# Designing a minibinder against a DUF126 protein

The target is a DUF126 domain-containing protein from Pseudomonadota, possibly just one domain of it.

Target sequence: MQSPTLSLTGGRGMGAPVRGPALVSGQGFGFRYDLDSTTGVISNRDHDLYGEELAGRVLVFTKPKGGMAASWALASLRDRGIAPLAIVFREASPIFAQGALFSGLPIMHMLEGDPCALIRTGDDVALYPTEGRIDIFR

The starting design is a helical minibinder of 84 residues.

Starting binder: SLDDIAEKVQNGKYSEKTKKVALEYLKIMKEKNPDYDEKFNKIMEKYKDSGEEGEEEADEELNKVYKELPSDPQDVIDEVLQKQ

Modelled complex:
Amino acid sequence: MQSPTLSLTGGRGMGAPVRGPALVSGQGFGFRYDLDSTTGVISNRDHDLYGEELAGRVLVFTKPKGGMAASWALASLRDRGIAPLAIVFREASPIFAQGALFSGLPIMHMLEGDPCALIRTGDDVALYPTEGRIDIFR
Amino acid sequence: SLDDIAEKVQNGKYSEKTKKVALEYLKIMKEKNPDYDEKFNKIMEKYKDSGEEGEEEADEELNKVYKELPSDPQDVIDEVLQKQ
Repeated sequence: MQSPTLSLTGGRGMGAPVRGPALVSGQGFGFRYDLDSTTGVISNRDHDLYGEELAGRVLVFTKPKGGMAASWALASLRDRGIAPLAIVFREASPIFAQGALFSGLPIMHMLEGDPCALIRTGDDVALYPTEGRIDIFR
Repeated sequence: SLDDIAEKVQNGKYSEKTKKVALEYLKIMKEKNPDYDEKFNKIMEKYKDSGEEGEEEADEELNKVYKELPSDPQDVIDEVLQKQ
């Protein structure tokens, strides 16, 4: 059993534990503004993850953009087999948190460390949303 | 409306635990924020036919409403999850 290289604690979140490869940005994220919901690919040319696929990844962003569409966009992605595993923010907005709750998307935020600085794209990360903990395996 | 949201949750592809949490959240939001449903419905009606442009505006208005609520949605979510 491997010990984590680093753990982030003190967070808030919801959803089942998940584990997978991280996809990290220094920018915000919106399902409507940044994503082609048909392909599951980031389609906003001004986004630092332009062209990346979300499927099967733990997403790490600074803040949400919008949020009402999250439940419906996530449902569409899940039906197509290309949904992300979870989303981590520095701080989620109220409306995004509600949308994530209704969609069943695991979400975490308000960690004591900065997840955007401490997690790297490609890290193997395990999320424990109800414990407020992320374990990072390098 | 809250009833419409609850119906979509009940009929959605969610685990029974997720459905229970979401429905309990809606119940507590209504109890602690008695004007919530009216404010939510007014915004949804205002933007019901708006496409992409109106969706961003609706999100901004909803976030303003949530910031004015007596009980923060994040705190209500935490309360519901602690009961699990």

The site is largely helical, with strands and loops alongside. It offers a mostly nonpolar surface, including target Met68, Trp72, Pro94, Ile95, Leu101 and Phe102, together with polar Gln98 and charged Arg12 and Arg32. All structures and binding outcomes here come from calculation, not experiment.

Every edit changes the binder, and each mutant is compared with the current lead, initially the starting design.

## 1. Tyr25Arg and Asp78Glu

With Tyr25Arg and Asp78Glu introduced, predicted affinity falls. In the lead, Tyr25 of helix 2 hydrogen-bonds to target Gln98 and lies against Leu101 and Phe102, while Asp78 of helix 5 forms a salt bridge with target Arg12. The mutant cannot be placed reliably. Arginine seems ill-suited to that oily patch, but either edit could be responsible.

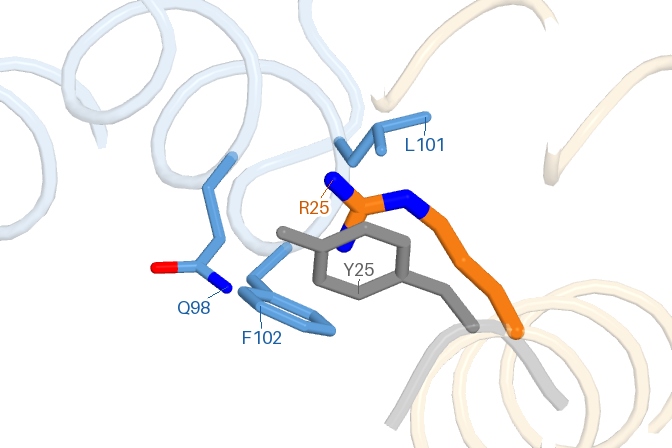
Tyr25Arg beside target Gln98, Leu101 and Phe102, with the old side chain gray, the new one orange and target residues blue. Only one of the repeated predictions is pictured each time, with dashes for its possible hydrogen bonds; the description keeps to bonds found in a majority of the models.

## 2. Thr18Asn

Thr18Asn registers a gain in predicted affinity and becomes the current lead. Threonine, in helix 2, grazes target Leu101 and Gly104; asparagine grazes Phe102, Ser103 and Gly104. Binder Val9 also gains contact with target Phe102. A small amide may suit the backbone at this helix end, though such light contacts explain little.

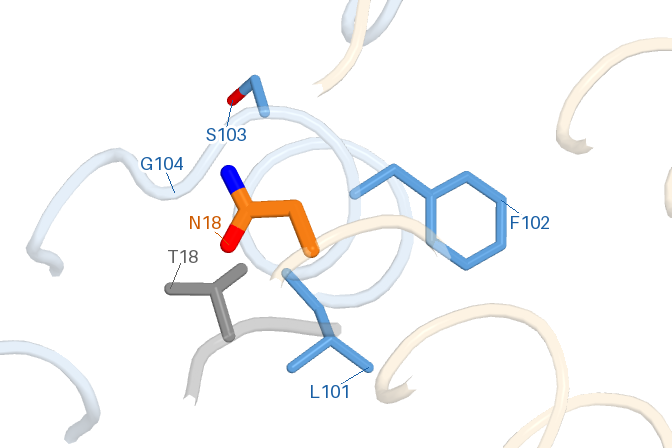
Thr18Asn near target Leu101, Phe102, Ser103 and Gly104.

## 3. Lys8Arg

If Lys8Arg is made, the binder is expected to bind about equally well, so the lead stands. Both side chains reach from helix 1 to target Trp72. Each is long and positively charged, a familiar partner for an aromatic ring.

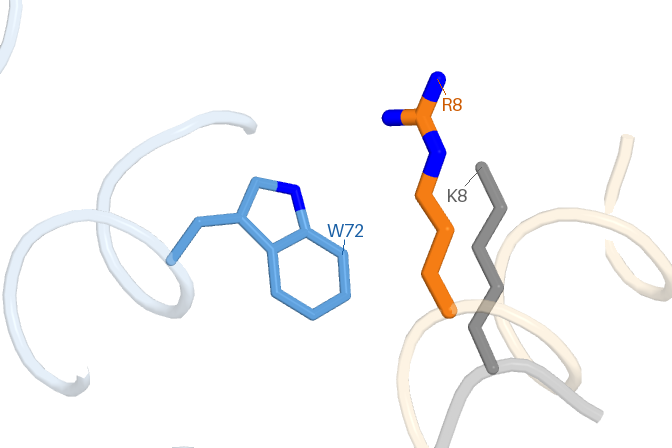
Lys8Arg beside target Trp72.

## 4. Asn18His

When Asn18His is introduced, the modelled complex is weaker. Histidine presses against target Leu101 and Gly104, replacing asparagine's light touch, but binder Val21 and Leu81 both lose target Leu101. The bulkier ring may gain its contacts at their expense. Asn18 stays.

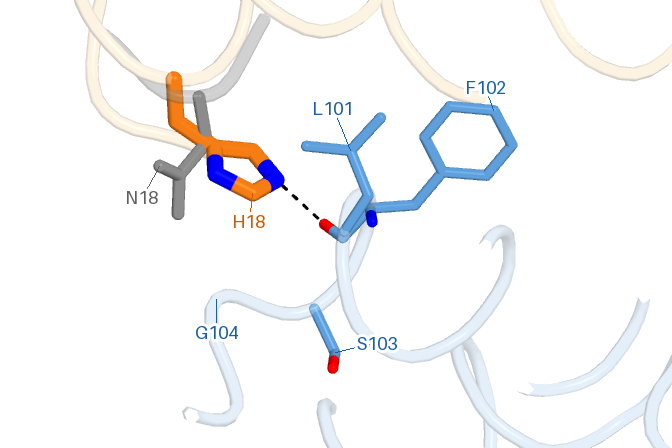
Asn18His near target Leu101, Phe102, Ser103 and Gly104.

## 5. Pro70Tyr

With Pro70Tyr, predicted affinity drops sharply, and the lead is unchanged. Pro70 sits in the loop before helix 5 without lasting target contact, and the mutant yields no trustworthy complex. Contacts cannot explain this; proline's rigidity may help position the following helix.

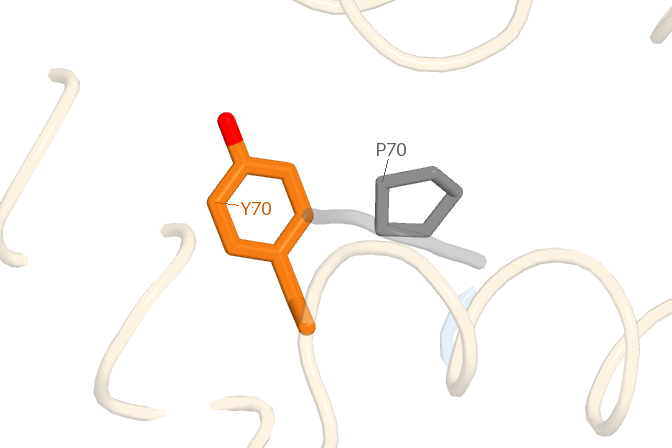
Pro70Tyr laid onto the earlier design's pose, with no target residue close enough to draw.

## 6. Tyr14Gln

Tyr14Gln registers a loss in predicted affinity and is set aside. The loop tyrosine rests against target Trp72 and Phe102, whereas glutamine hydrogen-bonds to the backbone of Phe102 and Gly104. Binder Tyr36 gains a hydrogen bond to target Gln98, but binder Val21, Asn63 and Ile77 lose target Leu101, Pro94 and Ala97, respectively. New hydrogen bonds apparently do not repay the lost packing.

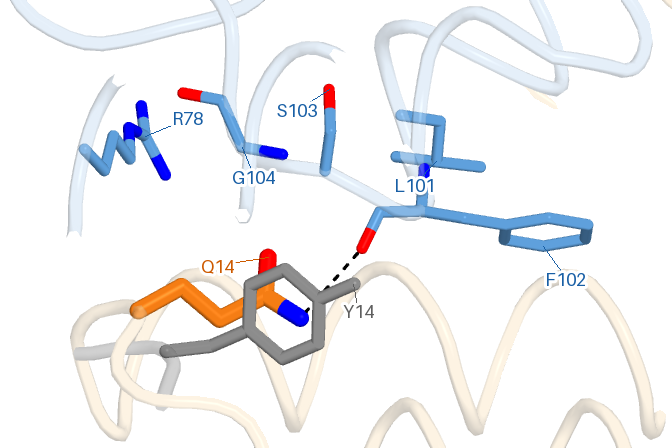
Tyr14Gln, with the old binder laid onto the new pose, near target Arg78, Leu101, Phe102, Ser103 and Gly104.

## 7. Ala58Ile

If Ala58Ile is made, predicted binding stays about the same, and so does the lead. Neither residue at this helix 4 position holds a contact with the target, so the added bulk seems to find no partner. Binder Tyr14 picks up target Ala75, without evident benefit.

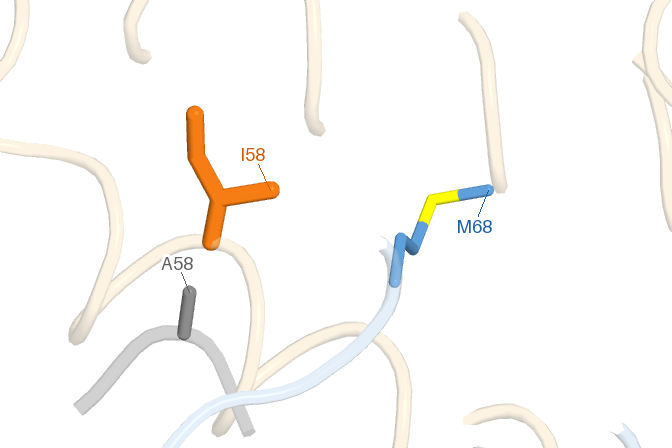
Ala58Ile with target Met68.

## 8. Tyr25His and Ile77Gln

When Tyr25His and Ile77Gln are introduced, the complex is predicted to be far weaker, and both are dropped. In the lead, Tyr25 engages target Gln98, Leu101 and Phe102, while Ile77 of helix 5 covers Met14, Ala97 and Leu101. No dependable binding arrangement emerges for the mutant. Both edits add polarity against a largely nonpolar surface, a plausible cause, though their effects cannot be separated.

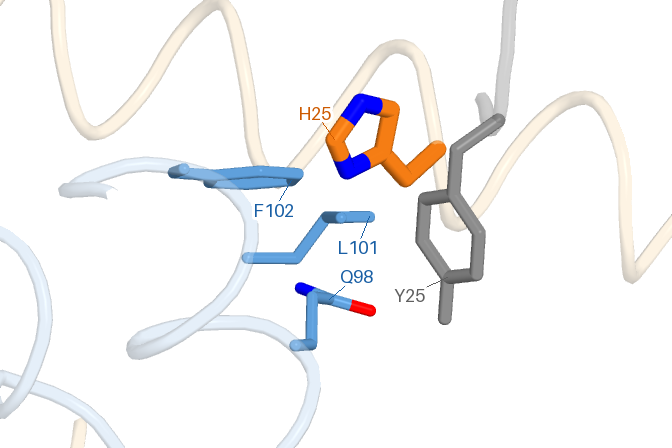
Tyr25His laid onto the earlier design's pose, beside target Gln98, Leu101 and Phe102.

## 9. Asp75Glu

With Asp75Glu, computed affinity falls, so aspartate stays. Asp75 in helix 5 forms a salt bridge with target Arg12, while glutamate keeps no stable target contact. The charge is unchanged, suggesting that the shorter side chain places it better.

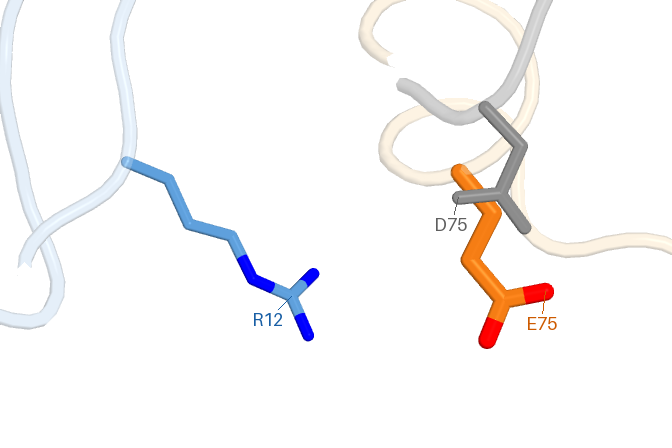
Asp75Glu near target Arg12.

## 10. Val9Ile and Phe40His

Val9Ile with Phe40His shows improved predicted affinity, and both enter the current lead. In helix 1, isoleucine retains valine's contact with target Phe102. In helix 3, Phe40 only brushes target Ile95, and histidine makes no persistent contact. Isoleucine's extra carbon may improve packing, but neither edit can be credited alone.

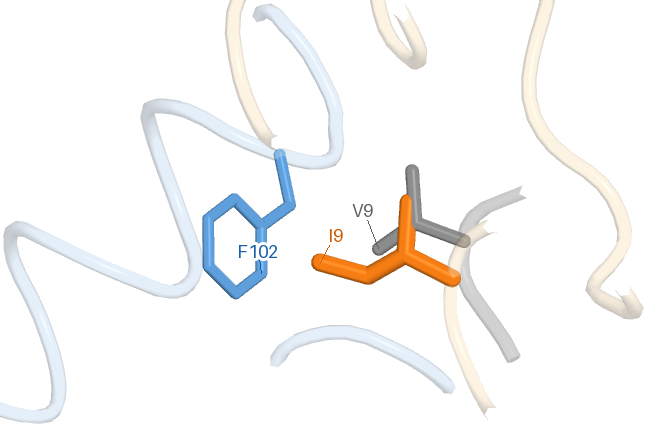
Val9Ile beside target Phe102.

## 11. Gln74Phe

If Gln74Phe is made, the binder is expected to bind better, giving a new lead. Glutamine, early in helix 5, touches target Arg12 and hydrogen-bonds to His109. Phenylalanine spreads across target Ala92, Ser93, Pro94, Ala97 and His109, while its backbone hydrogen-bonds to Arg12. Burying a broad ring here probably outweighs the lost side-chain hydrogen bond.

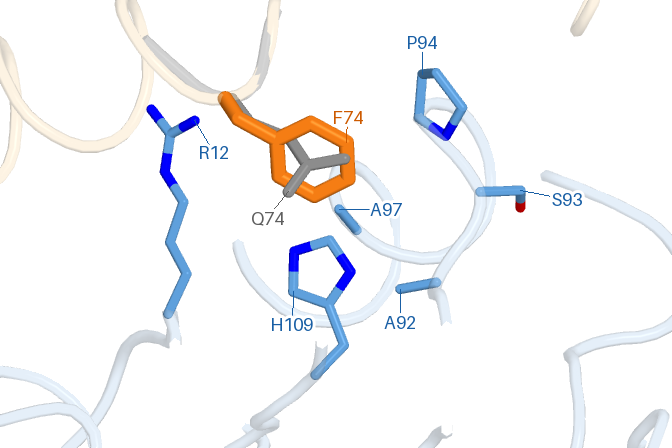
Gln74Phe among target Arg12, Ala92, Ser93, Pro94, Ala97 and His109.

## 12. Tyr25Trp and Leu81Met

When Tyr25Trp and Leu81Met are introduced, the modelled complex is much weaker, and neither is kept. Tryptophan still meets target Gln98, Leu101 and Phe102 but loses tyrosine's hydrogen bond to Gln98. In helix 5, methionine only skims target Leu101, which leucine contacts fully. Binder Tyr66 and Ile77 also lose packing against target Gln98 and Ala97, respectively. Together, the edits seem to spoil a close fit despite remaining hydrophobic.

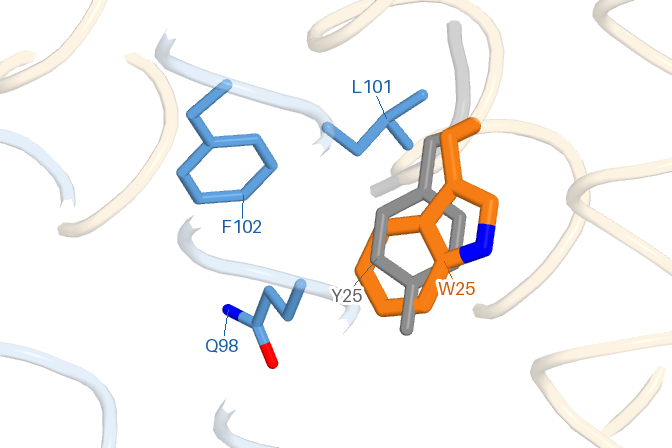
Tyr25Trp beside target Gln98, Leu101 and Phe102.

## 13. Asn18Ile and Asp75Ser

With Asn18Ile and Asp75Ser, predicted affinity declines, and the lead stands. Isoleucine leans on target Phe102, previously only grazed by asparagine, while binder Tyr14 loses that residue. Serine gives up the salt bridge to target Arg12. Binder Phe74's backbone bond to Arg12 also disappears, as does binder Tyr66's packing against target Gln98. Either edit could contribute, consistent with the earlier single changes at these positions.

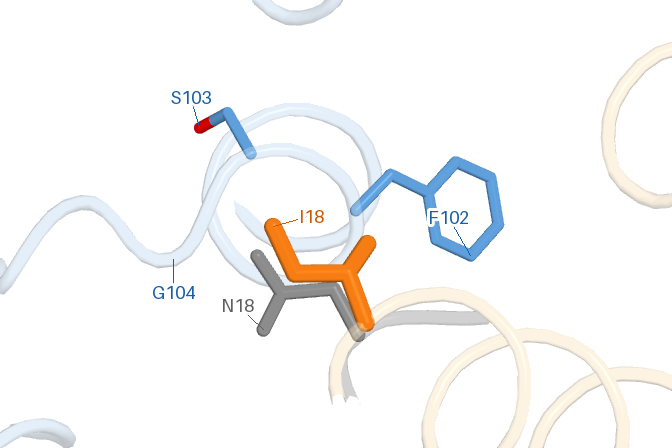
Asn18Ile near target Phe102, Ser103 and Gly104.

## 14. Ala22Ser

Ala22Ser registers essentially level predicted affinity and is not carried forward. Both residues sit against target Phe102 from helix 2, suggesting that a small side chain fits with or without a hydroxyl. A new salt bridge between binder Lys13 and target Asp79 brings no clear advantage.

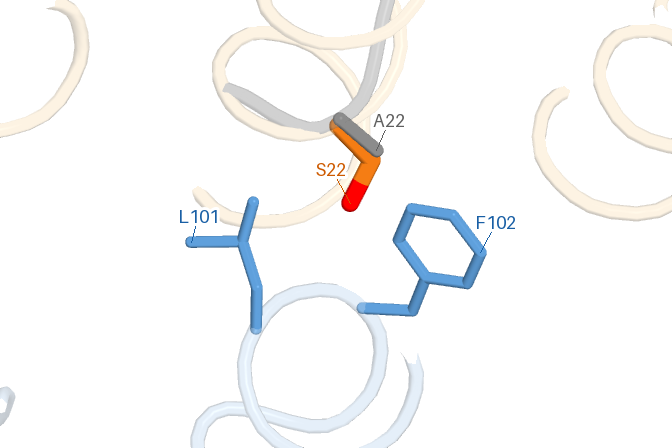
Ala22Ser beside target Leu101 and Phe102.

## 15. Lys8Arg and Lys67Glu

If Lys8Arg and Lys67Glu are made, predicted binding improves, and both join the lead. Arginine preserves the contact with target Trp72. In helix 4, Lys67 brushes target Glu91 and Pro94, and glutamate only Pro94. Binder Asn63 moves its hydrogen bond from the backbone of target Ile95 to that of Gly66, while binder Asp59 and Tyr66 gain packing against target Gly67 and Met68, respectively.

Lys8Arg alone changed little in an earlier lead, which hints at Lys67Glu or the combination. Helix 4 may settle better, but glutamate's own contacts do not explain why.

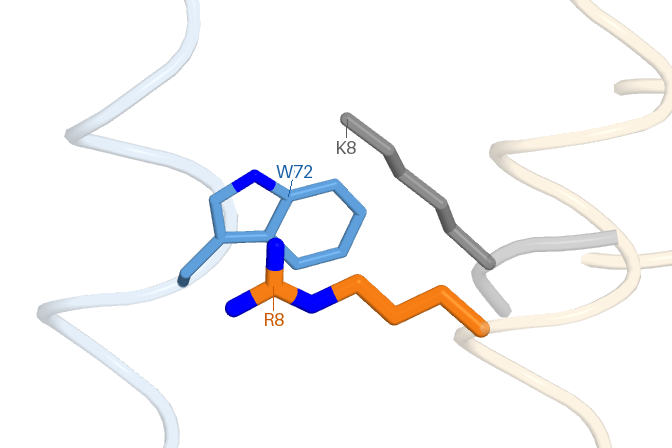
Lys8Arg beside target Trp72.

## 16. Pro70Tyr and Ser71Asp

When Pro70Tyr and Ser71Asp are introduced, the predicted complex is weaker, and both are discarded. Neither original loop residue holds a target contact; tyrosine now reaches target Pro94, while aspartate remains unengaged. Binder Asn63 switches its hydrogen bond back to target Ile95 and gains Pro94, and binder Glu52 gains target Tyr33. However, binder Ile5 and Tyr66 lose target Phe102 and Met68, respectively. Removing proline may again disturb the loop, though Ser71Asp could contribute.

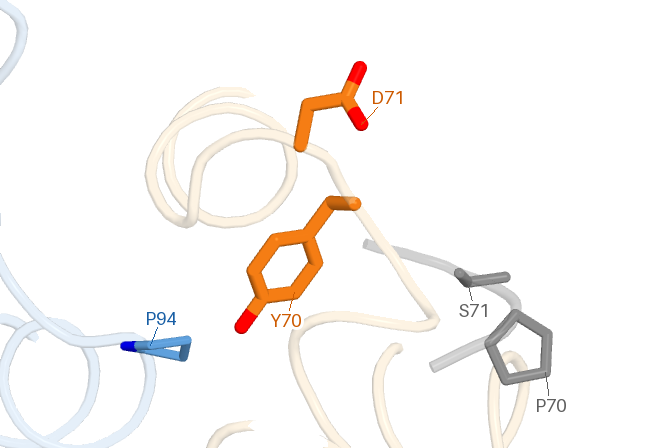
Pro70Tyr and Ser71Asp near target Pro94, with the old binder laid onto the new pose.

## What the target wants

The best design is mutant 15, carrying Lys8Arg, Val9Ile, Thr18Asn, Phe40His, Lys67Glu and Gln74Phe. It is predicted to bind far better than the starting design, with a confidently modelled interface.

Final binder: SLDDIAERIQNGKYSEKNKKVALEYLKIMKEKNPDYDEKHNKIMEKYKDSGEEGEEEADEELNKVYEELPSDPFDVIDEVLQKQ

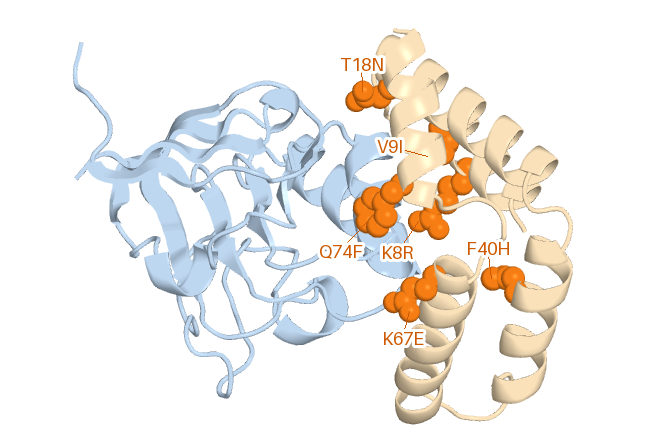
The final complex, with the target pale blue, the binder pale orange and side chains that differ from the start as orange spheres.

The predictions favor nonpolar cover over target Leu101 and Phe102, supplied by binder Ile5, Ile9, Tyr14, Val21, Ala22, Leu26, Ile77 and Leu81. Binder Tyr25 and Tyr66 combine packing with hydrogen bonds to target Gln98. Every mutant replacing Tyr25 fares worse, though each carries a second edit. Binder position 74 favors an aromatic ring beside target Pro94 and His109, and position 8 accepts lysine or arginine against target Trp72.

Around this core, the models favor a compact amide at binder position 18, where asparagine ultimately hydrogen-bonds to the backbone of target Ser103. Binder Glu55 and Asp78 supply negative charges for target Arg32 and Arg12, while binder Asp59 and Asn63 bond to the backbone of target Gly67 and Gly66. Aspartate is also preferred at binder position 75, although its salt bridge is not evident in the final model.

The predictions argue against extra bulk at binder position 18, replacing Pro70 with tyrosine, and trading the packing of Tyr14, Tyr25 or Ile77 for more polar side chains.